The target is a fimbrial protein from Enterobacter hormaechei, possibly a single domain of it.

Target sequence: MADFDLLLTNCPAGTTKVTAIVSGTPDTQDATAWKNSGTSDNTALRIASRDRSQTVAPGDSLAQNVNISTRSASFLLSARMFTPQGSATAGTFQSVINVDFTWQ

Starting nanobody (VHH), numbered sequentially along the chain: QVKLQQSGGGLVQPGGSLRLSCAASESITIVDRMGWYRQAPGNQRELVATINALGYTNYADSVKGRFTISRDNAKNTVYLQMNNLEPGDTAVYYCNLLRWRTLPDREDYWGQGTQVTVSS

Predicted complex (target, then binder):
């Protein structure tokens, strides 16, 4: 399990919120998880909030406040590989996640 | 509280079609993802299809090519067009709205469920 941030700087002046729309291919066994495009079978990527209380799935639109004085925003996230049905095979792991941002 | 009102289920022969509807009591916003899930007796609830405010869709492999999720923003309604229905599609179908507030705050809303029965 690894923590990571989506850090935005130089947000447009006067904005107070930002939305991150995440897209990609869901895992065939667990549609809330992200498909491995690598060679390891029965592996997928779980993305969650930093505190791990909420799963972030393909097609979600995450929101965060923009700090008006610094013109920045952060999405605090975590990621882990896992086996949706157990018994992963040896191989490579890769998952591509597209993120689109809009400011309000 | 967002309320989700479902309609459109029923009994149909294999190969038939049904269209499910789900109307939200509030405007659907860019932070909302709408979806359809289903649950057959003795099984876990499974994802069928999702659509976000920008129109990105995801489908379960078992329904891809047969089912289409769509939305009518003016009516705050999401639809599931189900074609070429099979007995394995028999389940209670649930509409879902997932609303992200500020990460990590998330709200899930569920419709009341509608029975779809495909019998030969």
């Amino acid at each position: 399990m690894a923590d990571f941030d989506l850090l935005l700087t130089n947000c447009p002046a006067g904005t107070t919120k930002v939305t991150a729309i995440v897209s990609g291919t869901p895992d065939t066994q667990d549609a809330t998880a992200w498909k491995n495009s690598g060679t390891s079978d029965n592996t997928a990527l779980r993305i969650a909030s930093r505190d791990r209380s909420q799963t972030v799935a393909p097609g979600d639109s995450l929101a965060q406040n923009v700090n008006i004085s610094t013109r920045s925003a952060s999405f605090l996230l975590s990621a882990r590989m896992f086996t949706p049905q157990g018994s992963a095979t040896a191989g490579t792991f890769q998952s591509v996640i597209n993120v689109d941002f809009t400011w309000q | 509280q967002v309320k989700l009102q479902q309609s459109g289920g029923g009994l149909v022969q294999p190969g038939g079609s049904l269209r499910l509807s789900c109307a939200a009591s509030e405007s659907i916003t860019i932070v909302d993802r709408m979806g359809w899930y289903r649950q057959a007796p003795g099984n876990q609830r499974e994802l069928v299809a999702t659509i976000n405010a920008l129109g990105y869709t995801n489908y379960a492999d078992s329904v891809k090519g047969r089912f289409t999720i769509s939305r009518d923003n003016a009516k705050n309604t999401v639809y599931l067009q189900m074609n070429n229905l099979e007995p394995g599609d028999t389940a209670v179908y649930y509409c879902n709205l997932l609303r992200w507030r500020t990460l990590p705050d998330r709200e899930d809303y569920w419709g009341q469920g509608t029975q779809v029965t495909v019998s030969s």

The structures are computed, and every binding outcome is a prediction from a modeled interface rather than a measurement.

## Arg101Pro

The predicted outcome of Arg101Pro for engagement of the target is an improvement. In the binder's CDR3, Arg101 only grazes target Ala63, whereas Pro101 hydrogen-bonds through its backbone to target Lys17. Binder Trp100 gains a backbone-to-backbone hydrogen bond with target Ala63, and binder Thr102 trades its contact with target Gln64 for a hydrogen bond to Lys17. Proline restricts backbone rotation, so it may hold the loop in a shape suited to these target strands. This variant becomes the baseline.

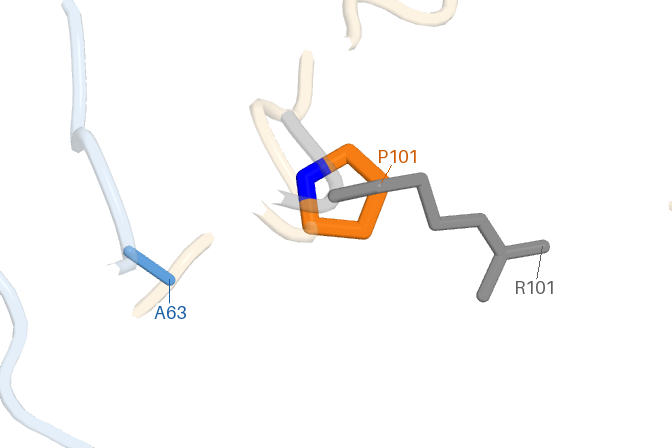
Arg101Pro beside target Ala63, with the old side chain in gray, the new one in orange and the target in blue. Each close-up shows one of several predicted models, with close polar atoms joined by dashes; the discussion ignores those that don't recur across predictions.

## Leu103Phe

Consider Leu103Phe, which is predicted to improve binding. Leu103 in CDR3 rests against target Phe75 and Leu77, while its backbone hydrogen-bonds to target Ala63 and Gln64. Phenylalanine keeps all of this and also reaches target Ser49, Val56 and Leu62. The larger, flat ring probably fills this mostly hydrophobic patch more completely. Phe103 joins the baseline.

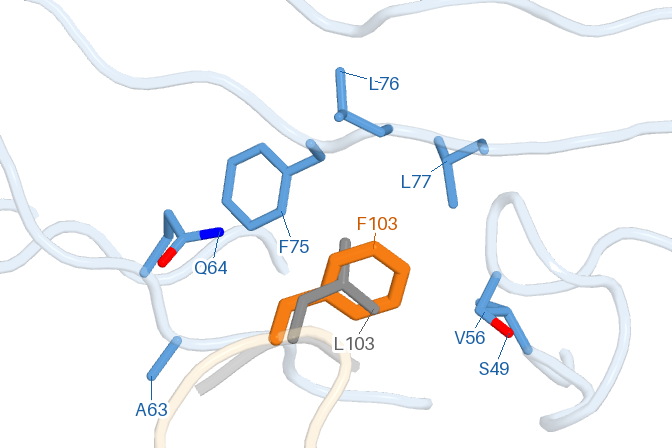
Leu103Phe with target Ser49, Val56, Ala63, Gln64, Phe75, Leu76 and Leu77.

## Arg33Val

After Arg33Val, predicted binding of the target remains comparable. Arg33 in CDR1 forms a salt bridge with target Asp60 and touches target Gly59. Valine merely rests against Asp60, and binder Trp100 loses its packing on that residue. The salt bridge therefore seems dispensable in this background, perhaps because charged groups give up favorable contact with water in order to pair. The baseline keeps Arg33.

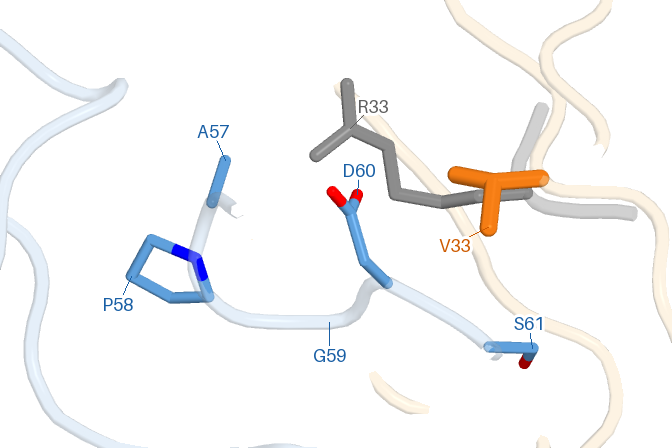
Arg33Val beside the target stretch from Ala57 to Ser61.

## Leu98Tyr

The Leu98Tyr variant probably binds the target less well, according to the prediction. Leu98, near the start of CDR3, only brushes target Asp60, and tyrosine makes no persistent target contact. Binder Arg106 exchanges a hydrogen bond to the backbone of target Thr55 for one to Gln54. The bulky ring may disturb the loop indirectly, but these small changes do not clearly explain the loss. Leu98 stays.

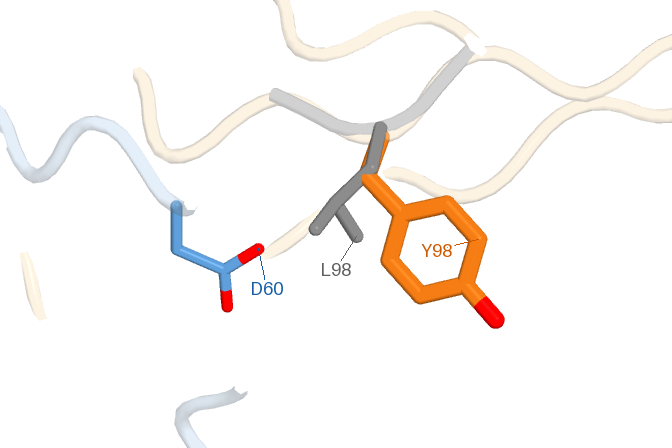
Leu98Tyr near target Asp60.

## Leu54Phe/Tyr56Lys/Pro101Ile/Phe103Trp

For Leu54Phe/Tyr56Lys/Pro101Ile/Phe103Trp, the predicted outcome is a large loss. The variant cannot be placed reliably on the target, so its contacts are unknown. In the baseline, CDR2 residues Leu54 and Tyr56 lie against target Ile21 and Ser23, respectively. The substitutions alter both, remove the proline constraint from CDR3 and enlarge the ring at 103. Any of these could be responsible, and none is carried forward.

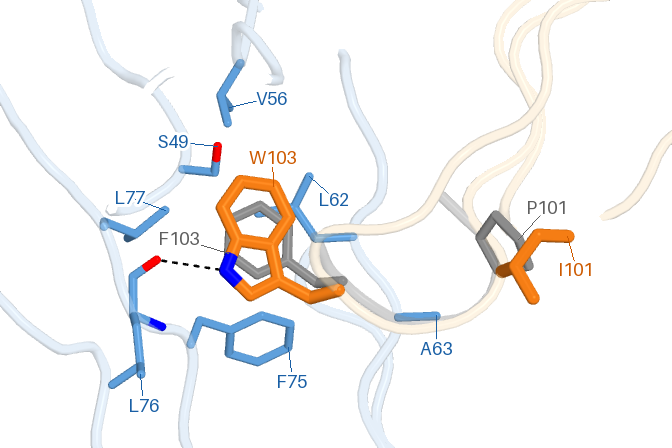
The Phe103Trp and Pro101Ile substitutions with target Ser49, Val56, Leu62, Ala63, Phe75, Leu76 and Leu77.

## Leu98Pro

Consider Leu98Pro, which is expected to worsen binding greatly. Although binder Leu98 has only a glancing contact with target Asp60, the proline variant has no dependable modeled position on the target. Proline removes a backbone hydrogen-bond donor and fits poorly in extended strands, so it may distort the base of CDR3. The baseline is unchanged.

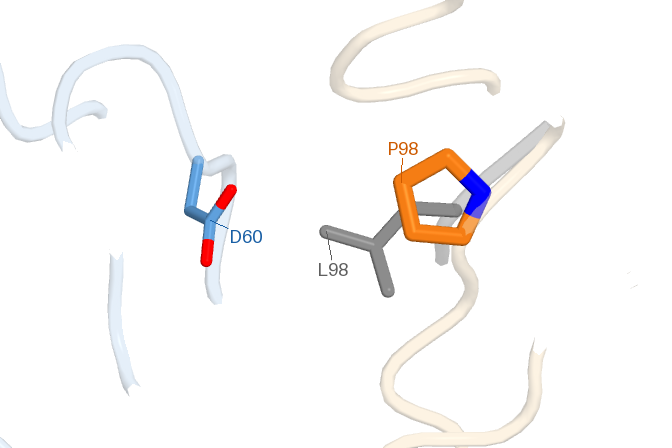
Leu98Pro near target Asp60, with the variant laid onto the earlier design's pose.

## Asp32Asn/Leu98Arg/Trp100Phe/Thr102Gln

After Asp32Asn/Leu98Arg/Trp100Phe/Thr102Gln, predicted binding of the target improves. The binder settles into a shifted position. In CDR1, Asn32 hydrogen-bonds to the backbone of target Ser61, where aspartate had no stable contact. In CDR3, Arg98 just skims target Gln54 and Thr55, and Gln102 rests on and hydrogen-bonds to target Asn65, replacing threonine's bond to Lys17. Phe100 covers less of the target than tryptophan and loses the hydrogen bond to Asp60, but retains Gln54, Leu62 and the backbone pairing with Ala63.

CDR2 also engages differently: binder Asn52 gains hydrogen bonds to target Asp60 and the Pro58 backbone, and binder Ala53 pairs with the backbone of target Gly59. This variant cannot apportion credit among the substitutions, and all four enter the baseline.

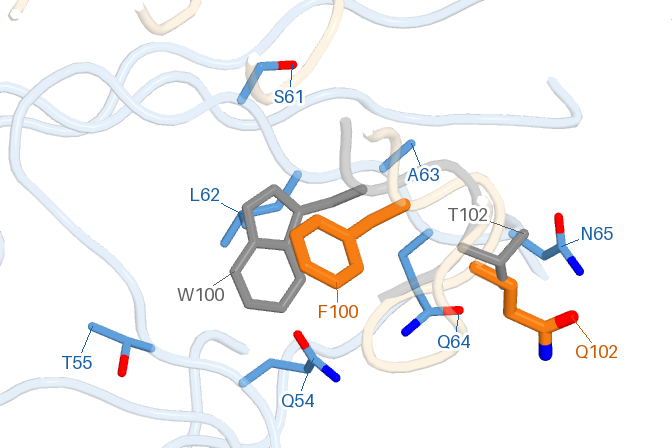
The Trp100Phe and Thr102Gln substitutions with target Gln54, Thr55 and Ser61 through Asn65.

## Arg33Lys

The Arg33Lys variant probably binds the target better, by prediction. Both side chains form a salt bridge from CDR1 to target Asp60, so the contacts do not explain the gain. Lysine's smaller charged group may simply fit the available space more easily. Lys33 is carried forward.

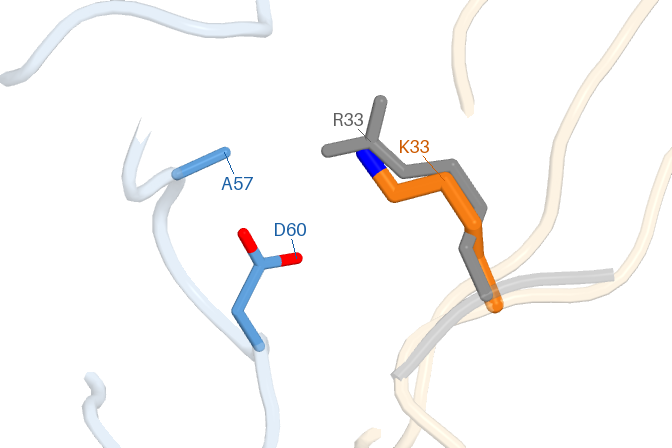
Arg33Lys with target Ala57 and Asp60.

## Leu54Ile

The computed outcome of Leu54Ile for engagement of the target is a large loss. Binder Leu54 now nestles against target Ile21, Ser23 and Gly59 and shares a backbone hydrogen bond with Gly59. With isoleucine, no reliable arrangement of the complex emerges. The two residues are the same size and similarly hydrophobic, but isoleucine branches next to the backbone, which may strain this CDR2 turn. Leu54 stays.

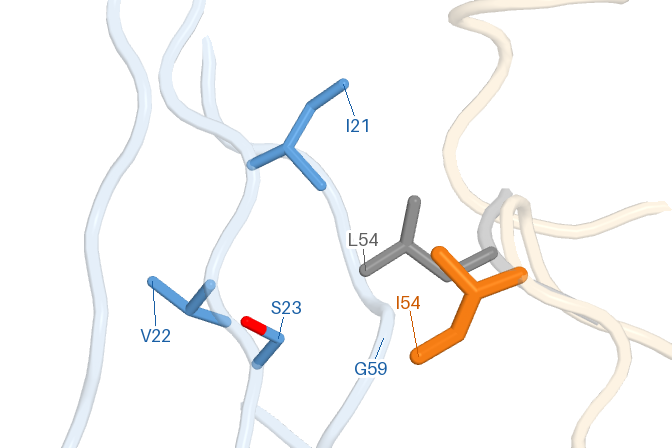
Leu54Ile with target Ile21, Val22, Ser23 and Gly59.

## Phe103Asp

Consider Phe103Asp, which is predicted to weaken binding. Aspartate gives up the ring's contacts with target Ser49, Val56, Leu62, Phe75 and Leu77. The binder shifts, and Asp103 forms a salt bridge with target Lys17 while keeping its backbone bond to Ala63. Binder Phe100 loses its own bond to Ala63 and its contact with target Gln54. The new charge pair apparently does not make up for leaving the hydrophobic patch, and Phe103 is retained.

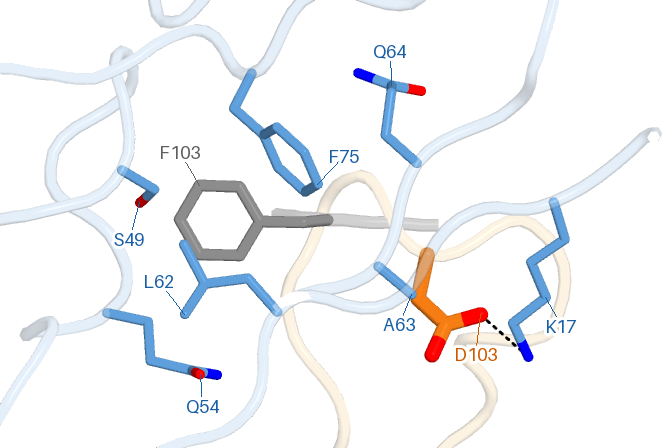
Phe103Asp with target Lys17, Ser49, Gln54, Leu62, Ala63, Gln64 and Phe75.

## Ala53Phe/Tyr56Phe/Phe100Tyr/Phe103Met

After Ala53Phe/Tyr56Phe/Phe100Tyr/Phe103Met, predicted binding deteriorates sharply. The variant's placement is too uncertain to assign contacts. In the baseline, binder Ala53 sits against target Ser61, possibly with little room for a ring. Binder Tyr56 lies over target Pro26, Pro58 and Gly59 and hydrogen-bonds to the Gly24 backbone, presumably through the hydroxyl that phenylalanine lacks. CDR3 also gains a hydroxyl at 100 and loses its ring at 103. These effects cannot be separated, and the baseline stands.

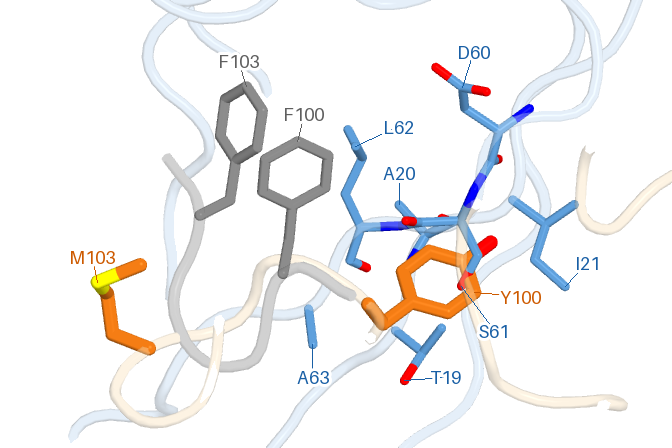
The Phe103Met and Phe100Tyr substitutions with target Thr19 through Ile21 and Asp60 through Ala63, with the variant laid onto the earlier design's pose.

## Leu54Ile/Tyr56Arg/Phe100Tyr/Pro104Leu

The Leu54Ile/Tyr56Arg/Phe100Tyr/Pro104Leu variant is predicted to bind the target far less well. It cannot be positioned with confidence. Leu54Ile has this effect alone, so it may be enough to explain the result. Little can therefore be concluded about the charge at binder position 56, the hydroxyl at 100 or the replacement of Pro104, which touches target Ser49 in the baseline. None is kept.

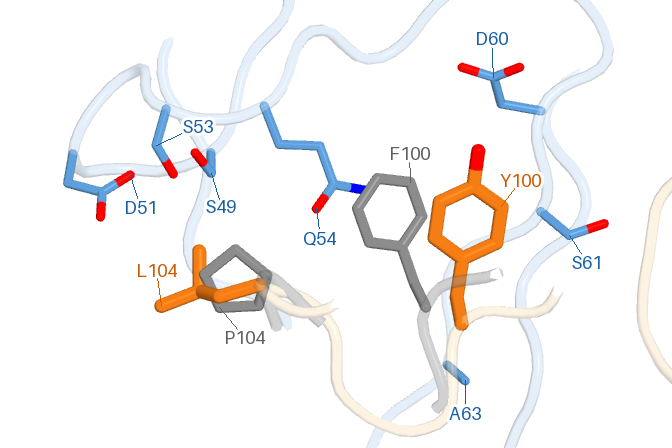
The Phe100Tyr and Pro104Leu substitutions with target Ser49, Asp51, Ser53, Gln54, Asp60, Ser61 and Ala63.

## Asn32Asp

The predicted outcome of Asn32Asp for engagement of the target is a loss. Restoring the original CDR1 aspartate removes the hydrogen bond to the backbone of target Ser61. Binder Ala53 also loses its hold on target Gly59 and Ser61, and binder Leu54 leaves target Ser23. Asparagine can donate a hydrogen bond to a backbone carbonyl, whereas aspartate cannot and may be repelled by nearby target Asp60. This reversal suggests that Asn32 contributes to the earlier combined gain, and it stays.

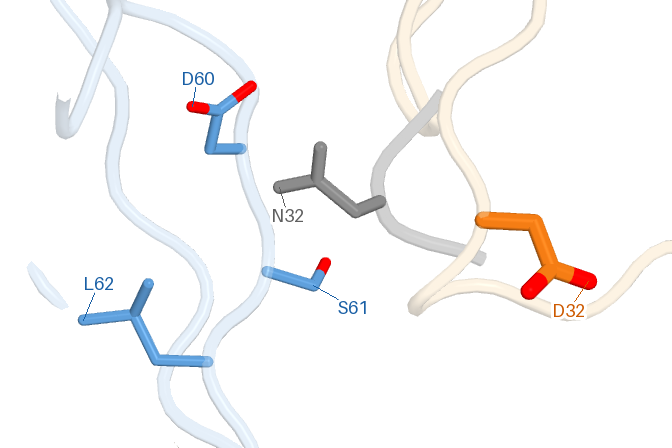
Asn32Asp with target Asp60, Ser61 and Leu62.

## Pro101Phe

Consider Pro101Phe, which is expected to worsen binding. Phenylalanine keeps the backbone hydrogen bond to target Lys17, but its ring adds no packing against the target. Binder Phe100 loses its backbone pairing with target Ala63, although CDR1 gains backbone bonds to target Ser61. Proline's value thus seems to lie in shaping CDR3 more than in the Lys17 bond alone. The baseline keeps Pro101.

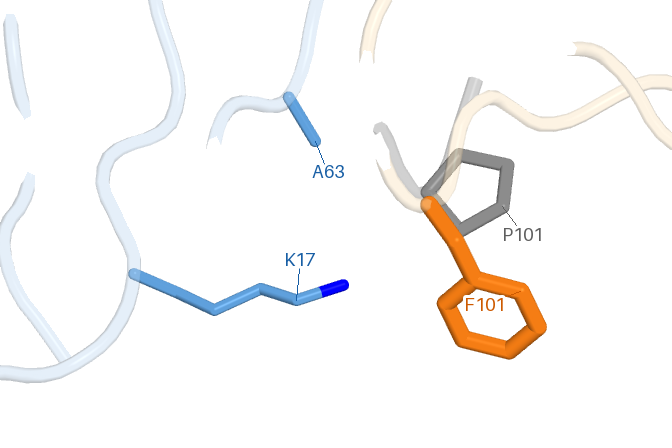
Pro101Phe with target Lys17 and Ala63.

## Phe103Leu

After Phe103Leu, computed binding of the target deteriorates greatly. Leucine preserves the backbone bonds to target Ala63 and Gln64 and still touches Ser49 and Leu62, but no longer reaches Val56, Phe75 or Leu77. Binder Pro104 also leaves target Ser49. Hydrophobicity alone appears insufficient without the ring's size and shape. The predicted loss even exceeds that for aspartate, perhaps because leucine has no salt bridge to compensate. Phe103 stays.

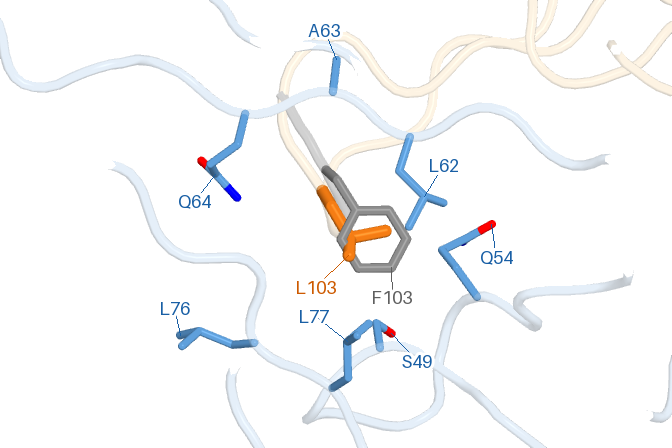
Phe103Leu with target Ser49, Gln54, Leu62, Ala63, Gln64, Leu76 and Leu77.

## Pro104Tyr

The Pro104Tyr variant probably binds the target much less well, according to the prediction. Tyrosine keeps proline's contact with target Ser49, reaches Asp51 and hydrogen-bonds to the Leu76 backbone. However, binder Phe100 loses target Leu62 and its backbone pairing with Ala63, and binder Phe103 loses its bond to target Gln64. The added contacts seem to come at the expense of CDR3's alignment along the target strand. Pro104 is retained.

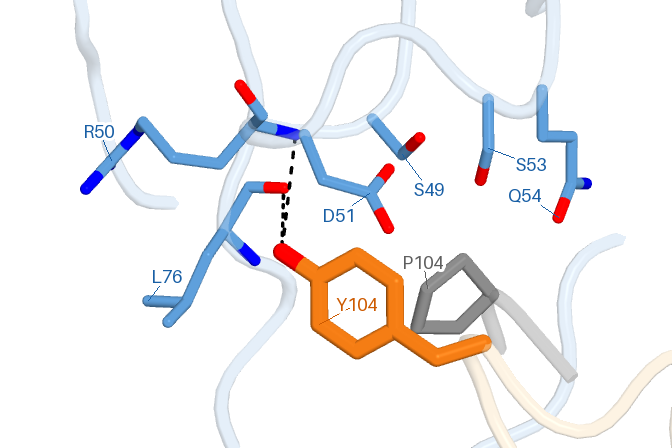
Pro104Tyr with target Ser49, Arg50, Asp51, Ser53, Gln54 and Leu76.

## Pro101Ser

For Pro101Ser, the predicted outcome is a large loss. Serine loses the backbone bond to target Lys17 and only brushes Gln54 and Ala63. Binder Gln102 also lets go of target Asn65, and new CDR1 contacts with target Thr19, Asp60 and Ser61 evidently do not compensate. Arginine, phenylalanine and serine all fare worse than proline here, which points to a need for a constrained backbone. The baseline is unchanged.

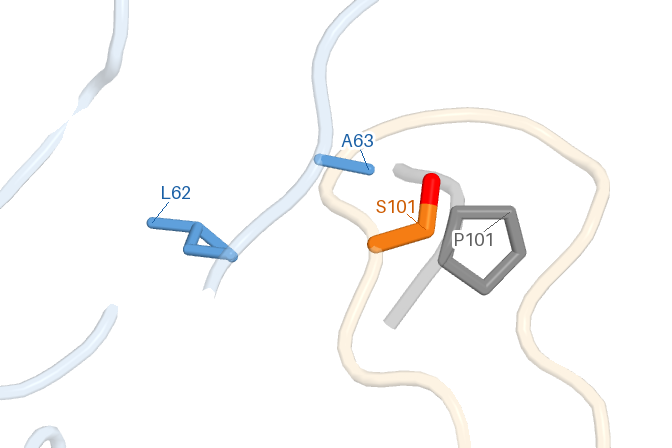
Pro101Ser with target Leu62 and Ala63, with the old binder laid onto the new pose.

## What the target favors

The best design carries Asp32Asn/Arg33Lys/Leu98Arg/Trp100Phe/Arg101Pro/Thr102Gln/Leu103Phe. It is predicted to bind far better than the starting nanobody, and its interface is modeled with confidence.

Final sequence: QVKLQQSGGGLVQPGGSLRLSCAASESITIVNKMGWYRQAPGNQRELVATINALGYTNYADSVKGRFTISRDNAKNTVYLQMNNLEPGDTAVYYCNLRRFPQFPDREDYWGQGTQVTVSS

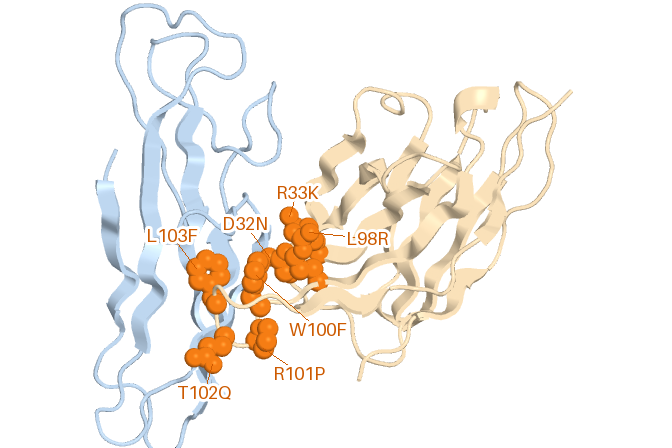
The whole final complex, with the target in pale blue, the binder in pale orange and the side chains that differ from the start as orange spheres.

The predictions favor a binder that hydrogen-bonds along the target strand from Gly59 to Asn65 and fills the neighboring hydrophobic patch. In CDR3, they favor phenylalanine at 103, against target Val56, Leu62, Phe75 and Leu77, and prolines at 101 and 104, which probably keep the backbones of 100 and 103 paired with target Ala63. Arg98, Phe100 and Gln102 are compatible with this arrangement, though their individual value is unresolved.

In CDR1, the predictions favor a neutral hydrogen-bond donor, Asn32, toward target Ser61. Lysine is preferred to arginine at 33, opposite target Asp60, although the valine variant suggests that a charge is not always needed. In CDR2, they favor leucine at 54, against target Ile21 and Ser23. Binder Ala53 and Tyr56 also contact the target but are never varied alone.

The predictions argue against aspartate at binder position 32, isoleucine at 54, proline or tyrosine at 98, leucine or aspartate at 103, and replacing the prolines at 101 and 104, even when the new side chain adds contacts of its own.